Engineer: How does a nanobody grip a surface that mixes greasy side chains with acidic and basic ones? Covering the first kind can pay, but covering a charge without giving it a partner usually costs. That is the problem posed by our target, a nuclear transport factor 2 family protein from an unclassified Saccharopolyspora.

The target sequence: MTDSAQQQIQDVLNAYARACDTRDFDKLAQLVTDDVEIEREDGVHRGKEAFLRVYHQLLGDPEVWSKHLIVNVDVRVDGDSAEVASYFQAPMDKDGQGTIVFGEYADRFRRIDGRWWLSRKGIRIQRIFRADVLR

The starting nanobody: DVQLVESGGGVVQPGGSLRLSCVASGYSILDAPHGWYRQAPGKEREKVAHINFIGTTHYADSAKGRFTISRDESKNTVYLQMNSLRPEDTAAYYCRANNFITRKPYWGQGTLVTVSS

In silico complex, binder last:
Amino acid sequence: MTDSAQQQIQDVLNAYARACDTRDFDKLAQLVTDDVEIEREDGVHRGKEAFLRVYHQLLGDPEVWSKHLIVNVDVRVDGDSAEVASYFQAPMDKDGQGTIVFGEYADRFRRIDGRWWLSRKGIRIQRIFRADVLR
Amino acid sequence: DVQLVESGGGVVQPGGSLRLSCVASGYSILDAPHGWYRQAPGKEREKVAHINFIGTTHYADSAKGRFTISRDESKNTVYLQMNSLRPEDTAAYYCRANNFITRKPYWGQGTLVTVSS
């Protein structure tokens, strides 16, 4: 039984989100192509080493609690490529400094040897809300 | 209008300390990440320190253990404390705020730091 491209891509997105929240950079590296790109507000970062460096900088603080939630996933497959659009939100807390980030991902995936890999992560933050953290 | 104004630069001997200030107006410093960058003559501008909107910090290898980025909400100010200064720290230092929503960076005018004996 073979999972559909949509299901395999969803599994990668779920693994990505969990890896971010648990700071599992080894797992994050296992989800992406060697030539992966990440586009953020400061431009495009190219290659797996640069990709992981962005995530070390964003997520390396173990005092930050977060949950990355990826929803409304729209997958468009074209052969061994896929364009994947989604909404995301990420509530975060550090020392009672609560925020909720809302935005969209514009991602690209490639199929290599029957497996789908993230090849480009496009991040567009659209709203950030401050929140009281109840303890 | 968004504005960043740096101050606190000057001439200092090796081993000395300086504290740079970046006063922001037109927004709350809690609403954006900030960084300190520097550019020595003939060199490309490089990031030395960063603080994101939730308070997580990151430093270039050349700055780790010597420089500290911080912020004070009540004064709407971002600081760079520079200790154990070396001649290679000589540069113009710039504050940058990054608006995640508009993707428009804002830069200050810069403040000059000279480390010489």

Analyst: Every structure and outcome here is computed, and none is measured. Residues are numbered sequentially along each chain, with no antibody scheme. The best design so far is the incumbent, and each variant is built on it and compared with it.

Engineer: What does D31S+F53W do, in the binder's CDR1 and CDR2?

Analyst: The starting design has no reliable placement on the target, so neither old residue has known partners. Predicted affinity falls. The variant is just as hard to place, leaving no way to apportion blame between the lost charge and the larger ring.

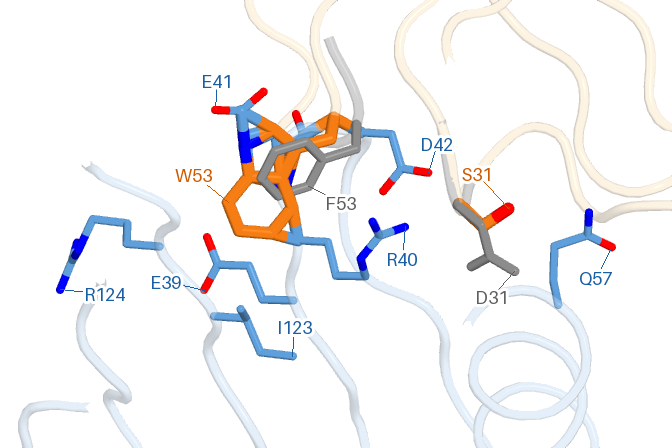
D31S+F53W near target E41, D42 and Q57, with the old binder laid onto the new pose, old side chains gray, new ones orange and target residues blue. Only one of the repeated predictions is pictured each time, with dashes for its possible hydrogen bonds; the text counts only contacts that most of the models share.

Engineer: And R103N, in CDR3?

Analyst: R103's partners are likewise unknown at this stage. The mutation is predicted to be harmful. It trades a long cation for a short neutral amide, but with neither design reliably docked, contacts offer no explanation.

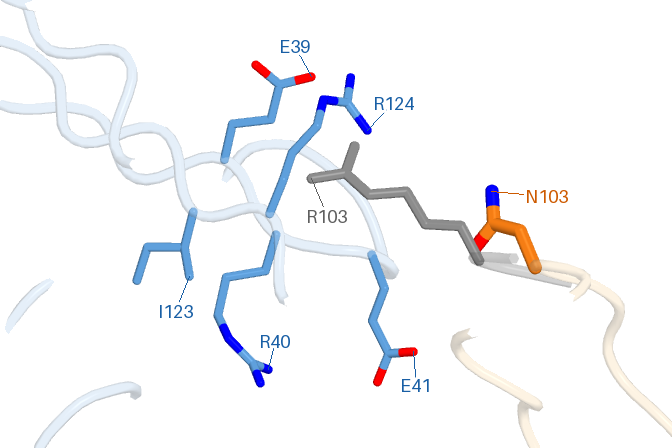
R103N beside target E39, E41 and R124.

Engineer: F100Y adds a hydroxyl to a CDR3 ring whose contacts are undefined.

Analyst: Predicted affinity rises, and this becomes the incumbent. A credible complex appears, with Y100 against target E41, I125 and I128. Tyrosine plausibly suits a border between an acid and two hydrophobic residues, though no specific hydrogen bond explains the gain.

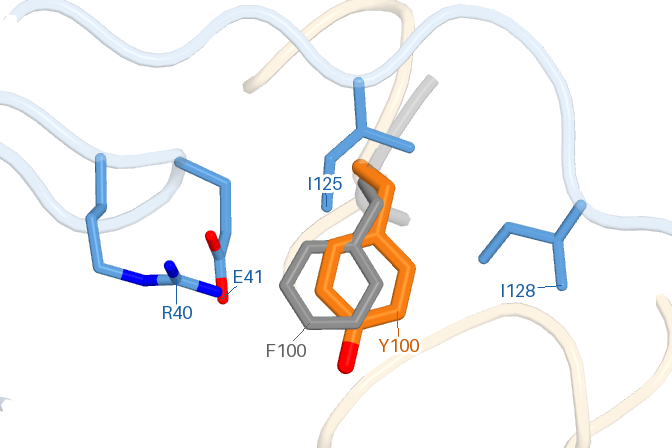
F100Y with target E41, I125 and I128.

Engineer: What about reversing a charge with R103D?

Analyst: In the incumbent, R103 forms a salt bridge with target E39 and lies against E41 and R124, despite sharing R124's charge. Predicted affinity falls sharply. The binder loses its defined placement, probably because aspartate gives up the bridge and brings negative charge toward two glutamates.

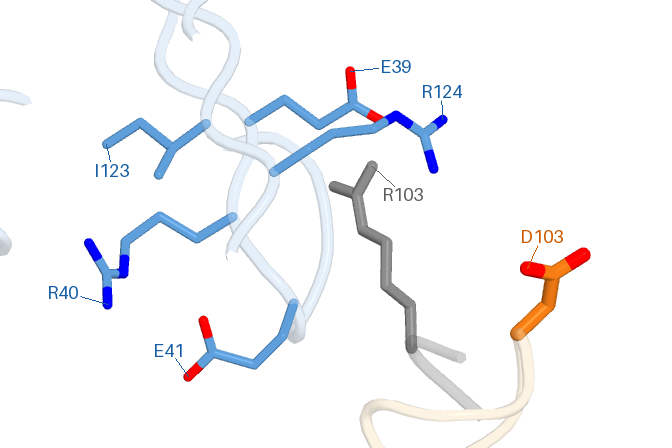
R103D laid onto the earlier pose, near target E39, E41 and R124.

Engineer: How does D31L+G55Q fare?

Analyst: Binder D31 makes a salt bridge with target R130, and G55 in CDR2 makes a backbone hydrogen bond to target K94. The pair is computed to be favorable and is carried forward. L31 rests on target I128, and Q55 keeps the backbone bond. Binder I54 gains contact with target V64 and K94, while framework residue E73 takes over the bridge to R130. The design seems to add hydrophobic contact and still give that arginine a partner, but neither mutation can take the credit alone.

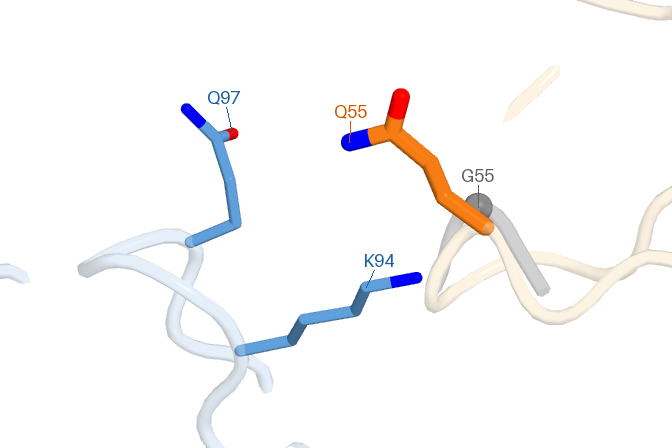
G55Q, one of the two mutations, with target K94 and Q97.

Engineer: T56K puts a long cation into CDR2.

Analyst: T56 only grazes target Q57, L58, D61, V64 and K94. The mutation is predicted to be very harmful, and no dependable complex remains. Lysine might have paired with D61, but it may be too long for the space or repelled by K94. Light contact does not guarantee spare room.

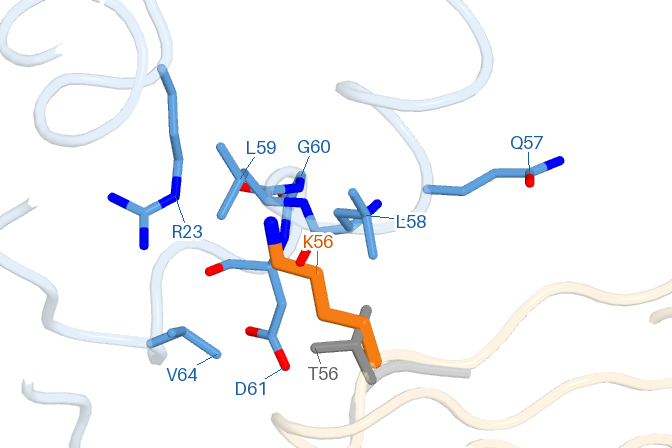
T56K laid onto the earlier pose, near target Q57, L58, D61 and V64.

Engineer: And I54T, in the same loop?

Analyst: I54 nestles against target V64, M92 and K94. Threonine is computed to be strongly unfavorable, and the docking becomes uncertain. It keeps the branched shape but is smaller and polar, so it likely covers this greasy patch poorly.

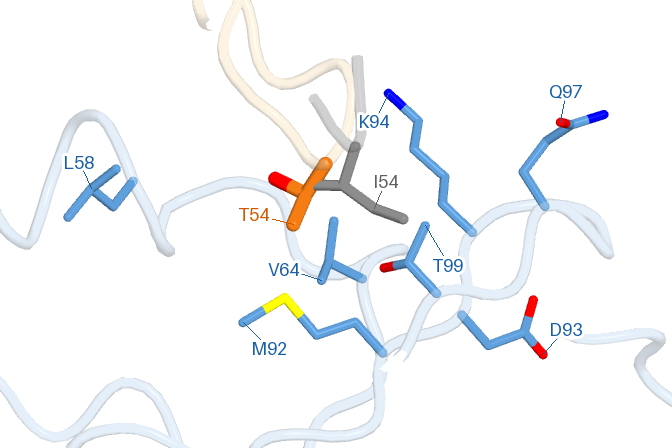
I54T laid onto the earlier pose, near target V64, M92 and K94.

Engineer: What if the ring moves along one position, with F53G+I54F?

Analyst: F53 covers target M92, T99 and V101, next to I54 on V64, M92 and K94. Predicted affinity falls steeply, and the binder has no settled position. Glycine may leave a cavity while the new ring crowds the neighboring patch, but the two effects cannot be separated.

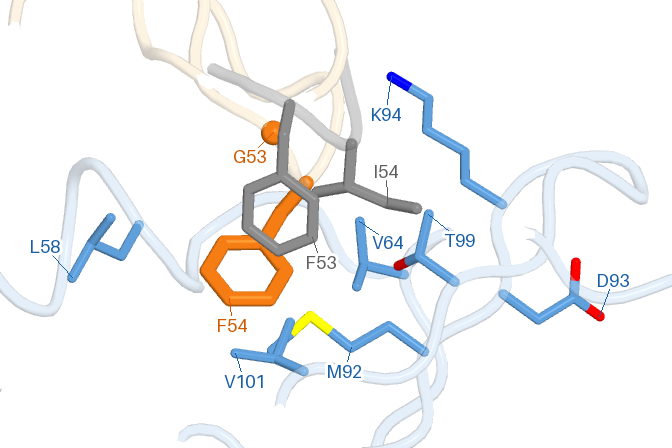
F53G+I54F laid onto the earlier pose, near target V64, M92, T99 and V101.

Engineer: Back in CDR3, what does R103Y do?

Analyst: R103 now bridges to target E39, touches E41 and hydrogen-bonds to the backbone of R40 and I123. Tyrosine is predicted to be very harmful, leaving no trustworthy pose. It has bulk, but presumably cannot replace a positive group that donates several hydrogen bonds at once.

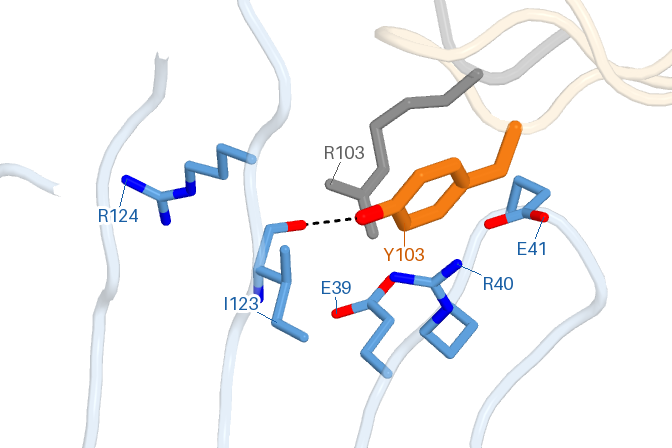
R103Y with target E39, R40, E41 and I123.

Engineer: F53I+Y100Q replaces an aromatic residue in each of two loops.

Analyst: F53 lies on target M92, T99 and V101, and Y100 on E41, I125 and I128. Together the mutations are computed to be unfavorable. I53 keeps T99 and reaches I128 but leaves M92 and V101. Q100 hydrogen-bonds to E41 and keeps I125 but leaves I128. Elsewhere, binder I101 gains target R127, while binder H58 loses Q57 and binder N98 loses E41 and D42. Reduced coverage may outweigh the new bond, though neither mutation is isolated.

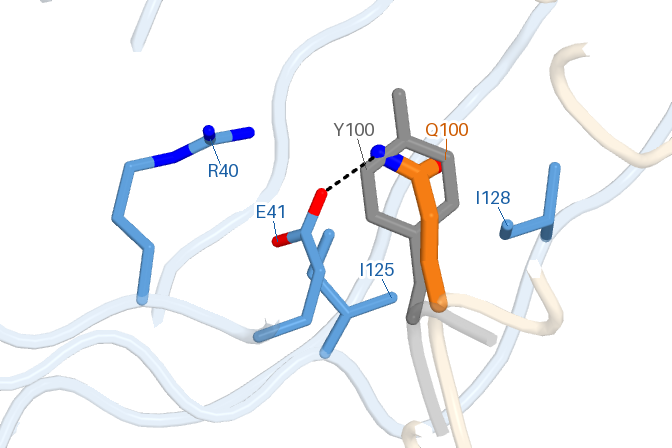
Y100Q, one of the two mutations, with target E41, I125 and I128.

Engineer: What about F53V by itself?

Analyst: That changes only the ring over target M92, T99 and V101. Predicted affinity falls a long way, and the pose is no longer credible. Valine is hydrophobic too, so the likely problem is that it is too small to span the patch.

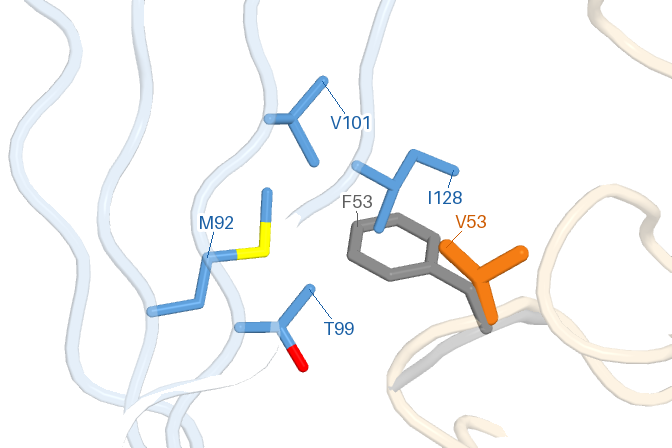
F53V with target M92, T99, V101 and I128.

Engineer: How does P33V, in CDR1, come out?

Analyst: P33 sits against target E41. The mutation is predicted to be helpful and joins the incumbent. V33 only brushes E41, while binder Q55 gains a hydrogen bond to target Q97. The local contacts do not explain the gain, though removing proline's backbone constraint may let the loops settle differently.

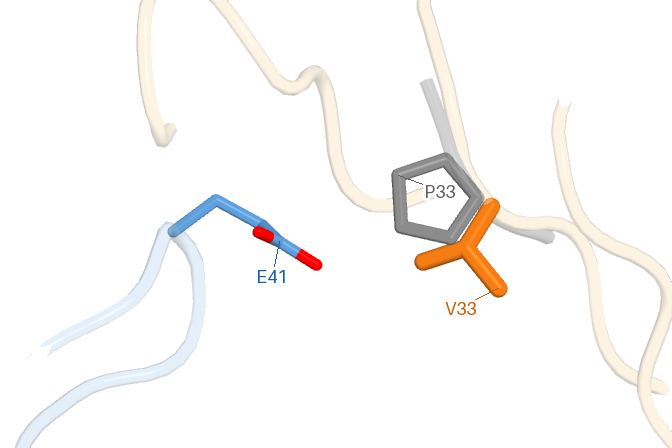
P33V beside target E41.

Engineer: Then what happens with Q55S?

Analyst: Q55 has its backbone bond to target K94 and its bond to Q97. Serine is predicted to be harmless, with no real gain, so the incumbent keeps glutamine. Both bonds persist, and binder H58 adds one to target Q57. Side-chain length seems to matter little between these two polar residues.

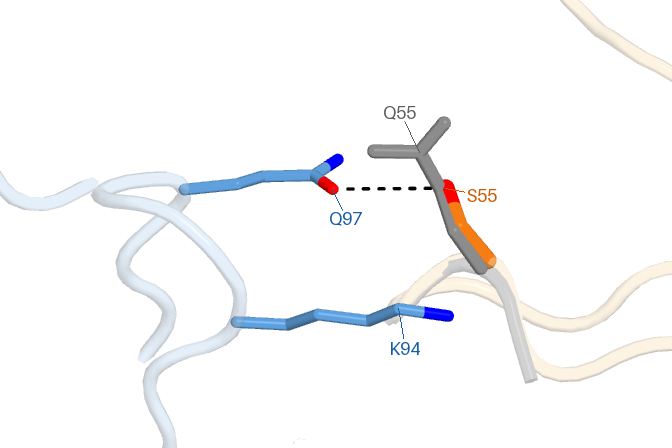
Q55S with target K94 and Q97.

Engineer: Y100H offers a smaller, more polar ring.

Analyst: Y100 spans target E41, I125 and I128. With histidine, predicted affinity falls. H100 hydrogen-bonds to E41 and still touches I125 but misses I128, as glutamine did. That suggests the extra bond is worth less than tyrosine's reach.

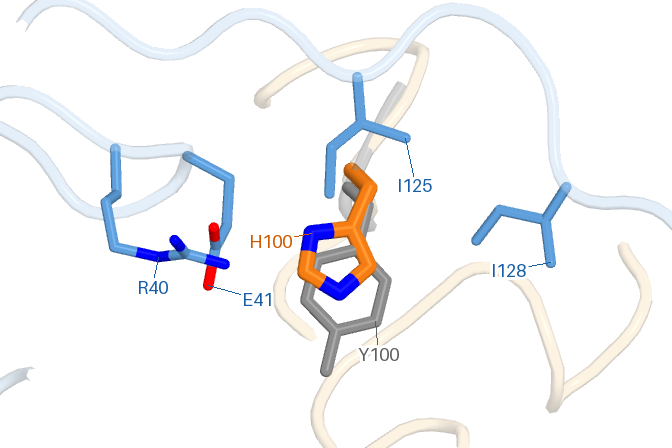
Y100H with target E41, I125 and I128.

Engineer: And Y100N+R103K?

Analyst: Y100 has those same partners. R103 bridges to target E39, bonds to the backbone of R40 and I123, and lies against E41 and R124. The combination is computed to be strongly unfavorable, with no reliable docking. Asparagine is short, and lysine keeps the charge without arginine's broad hydrogen-bonding group. Either could be responsible, so lysine alone remains an open question.

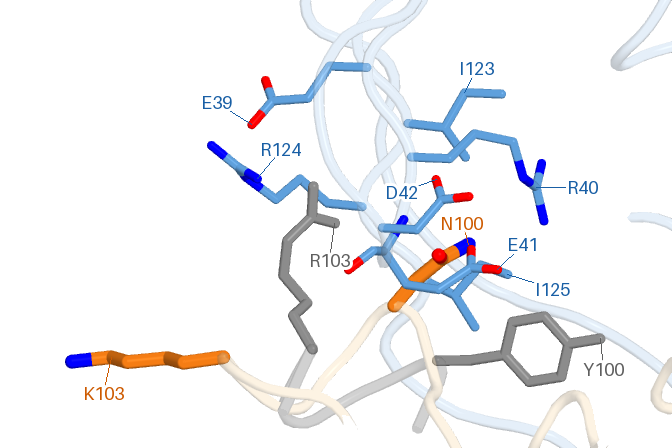
Y100N+R103K laid onto the earlier pose, near target E39, E41, I123 and I125.

Engineer: N98L makes a CDR3 position hydrophobic.

Analyst: N98 makes only glancing contact with target E41 and D42. Predicted affinity rises, and the mutation is kept. L98 fits more closely against both acids. Acidic side chains have carbon stems, and leucine may cover those while leaving the charged tips in water.

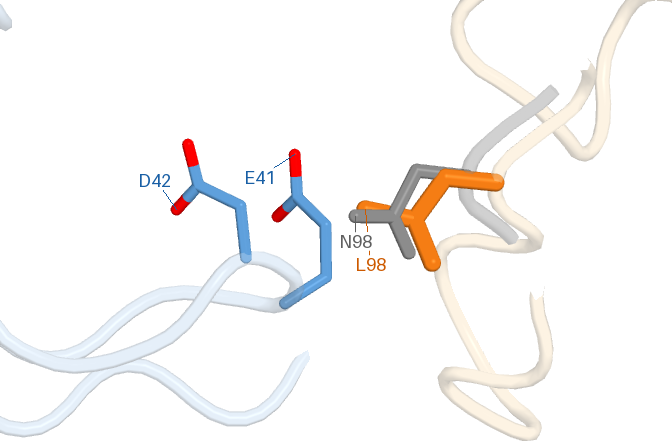
N98L with target E41 and D42.

Engineer: What does Y100R do beside that acidic loop?

Analyst: It replaces the ring lying across target E41, I125 and I128. The mutation is predicted to be very harmful. R100 forms a salt bridge with E41 and keeps I125, but loses I128. Binder T56 also loses target D61, and binder R103 loses its bond to the R40 backbone. The new bridge apparently cannot pay for the lost hydrophobic contact and the disturbance elsewhere.

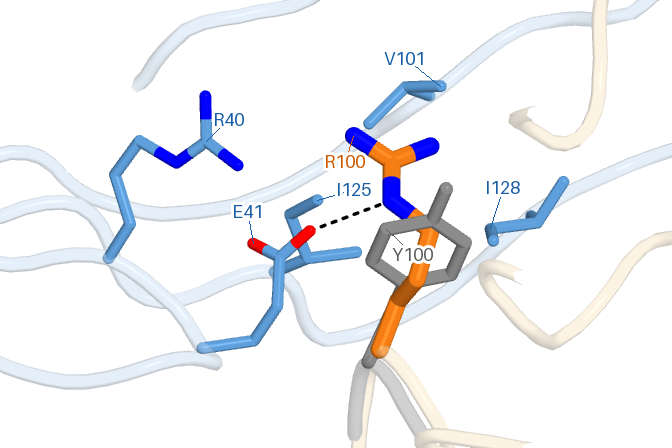
Y100R with target R40, E41, I125 and I128.

Engineer: Which design comes out best overall?

Analyst: The one carrying D31L+P33V+G55Q+N98L+F100Y. Its predicted affinity is far above that of the start, although confidence in the modelled interface is only moderate.

Its sequence: DVQLVESGGGVVQPGGSLRLSCVASGYSILLAVHGWYRQAPGKEREKVAHINFIQTTHYADSAKGRFTISRDESKNTVYLQMNSLRPEDTAAYYCRALNYITRKPYWGQGTLVTVSS

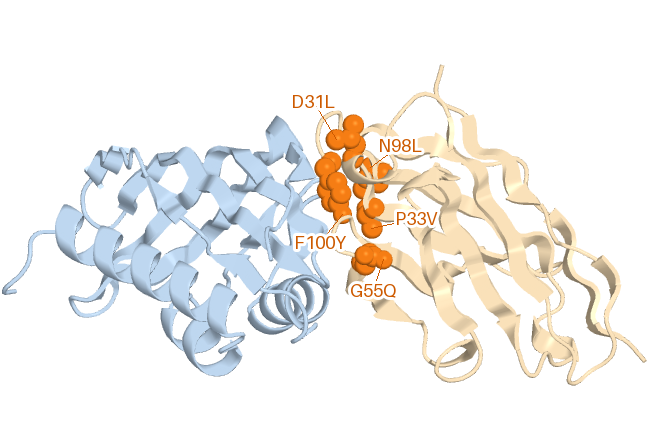
The final complex, with the target pale blue, the binder pale orange and side chains that differ from the start as orange spheres.

Engineer: So what does this target want from a binder?

Analyst: The predictions favor well-fitted hydrophobic side chains beside a few specific polar contacts. In CDR2, they favor phenylalanine at 53 over target M92, T99 and V101, and isoleucine at 54 against V64, M92 and K94. Position 55 bonds to K94 through its backbone and accepts glutamine or serine, while 56 does better with threonine than lysine.

In CDR3, they favor tyrosine at 100, reaching from target E41 to I125 and I128, and leucine at 98 against E41 and D42. Position 103 wants arginine, which pairs with target E39 and bonds to the backbone of R40 and I123. Valine is preferred to proline at 33. Binder L30, L31, H58, E73 and I101 complete the modelled interface, though none is tested alone.

The predictions argue against shrinking the hydrophobic residues at 53 and 54, putting a neutral or acidic residue at 103, and giving up position 100's contact with target I128 for a hydrogen bond or salt bridge to E41.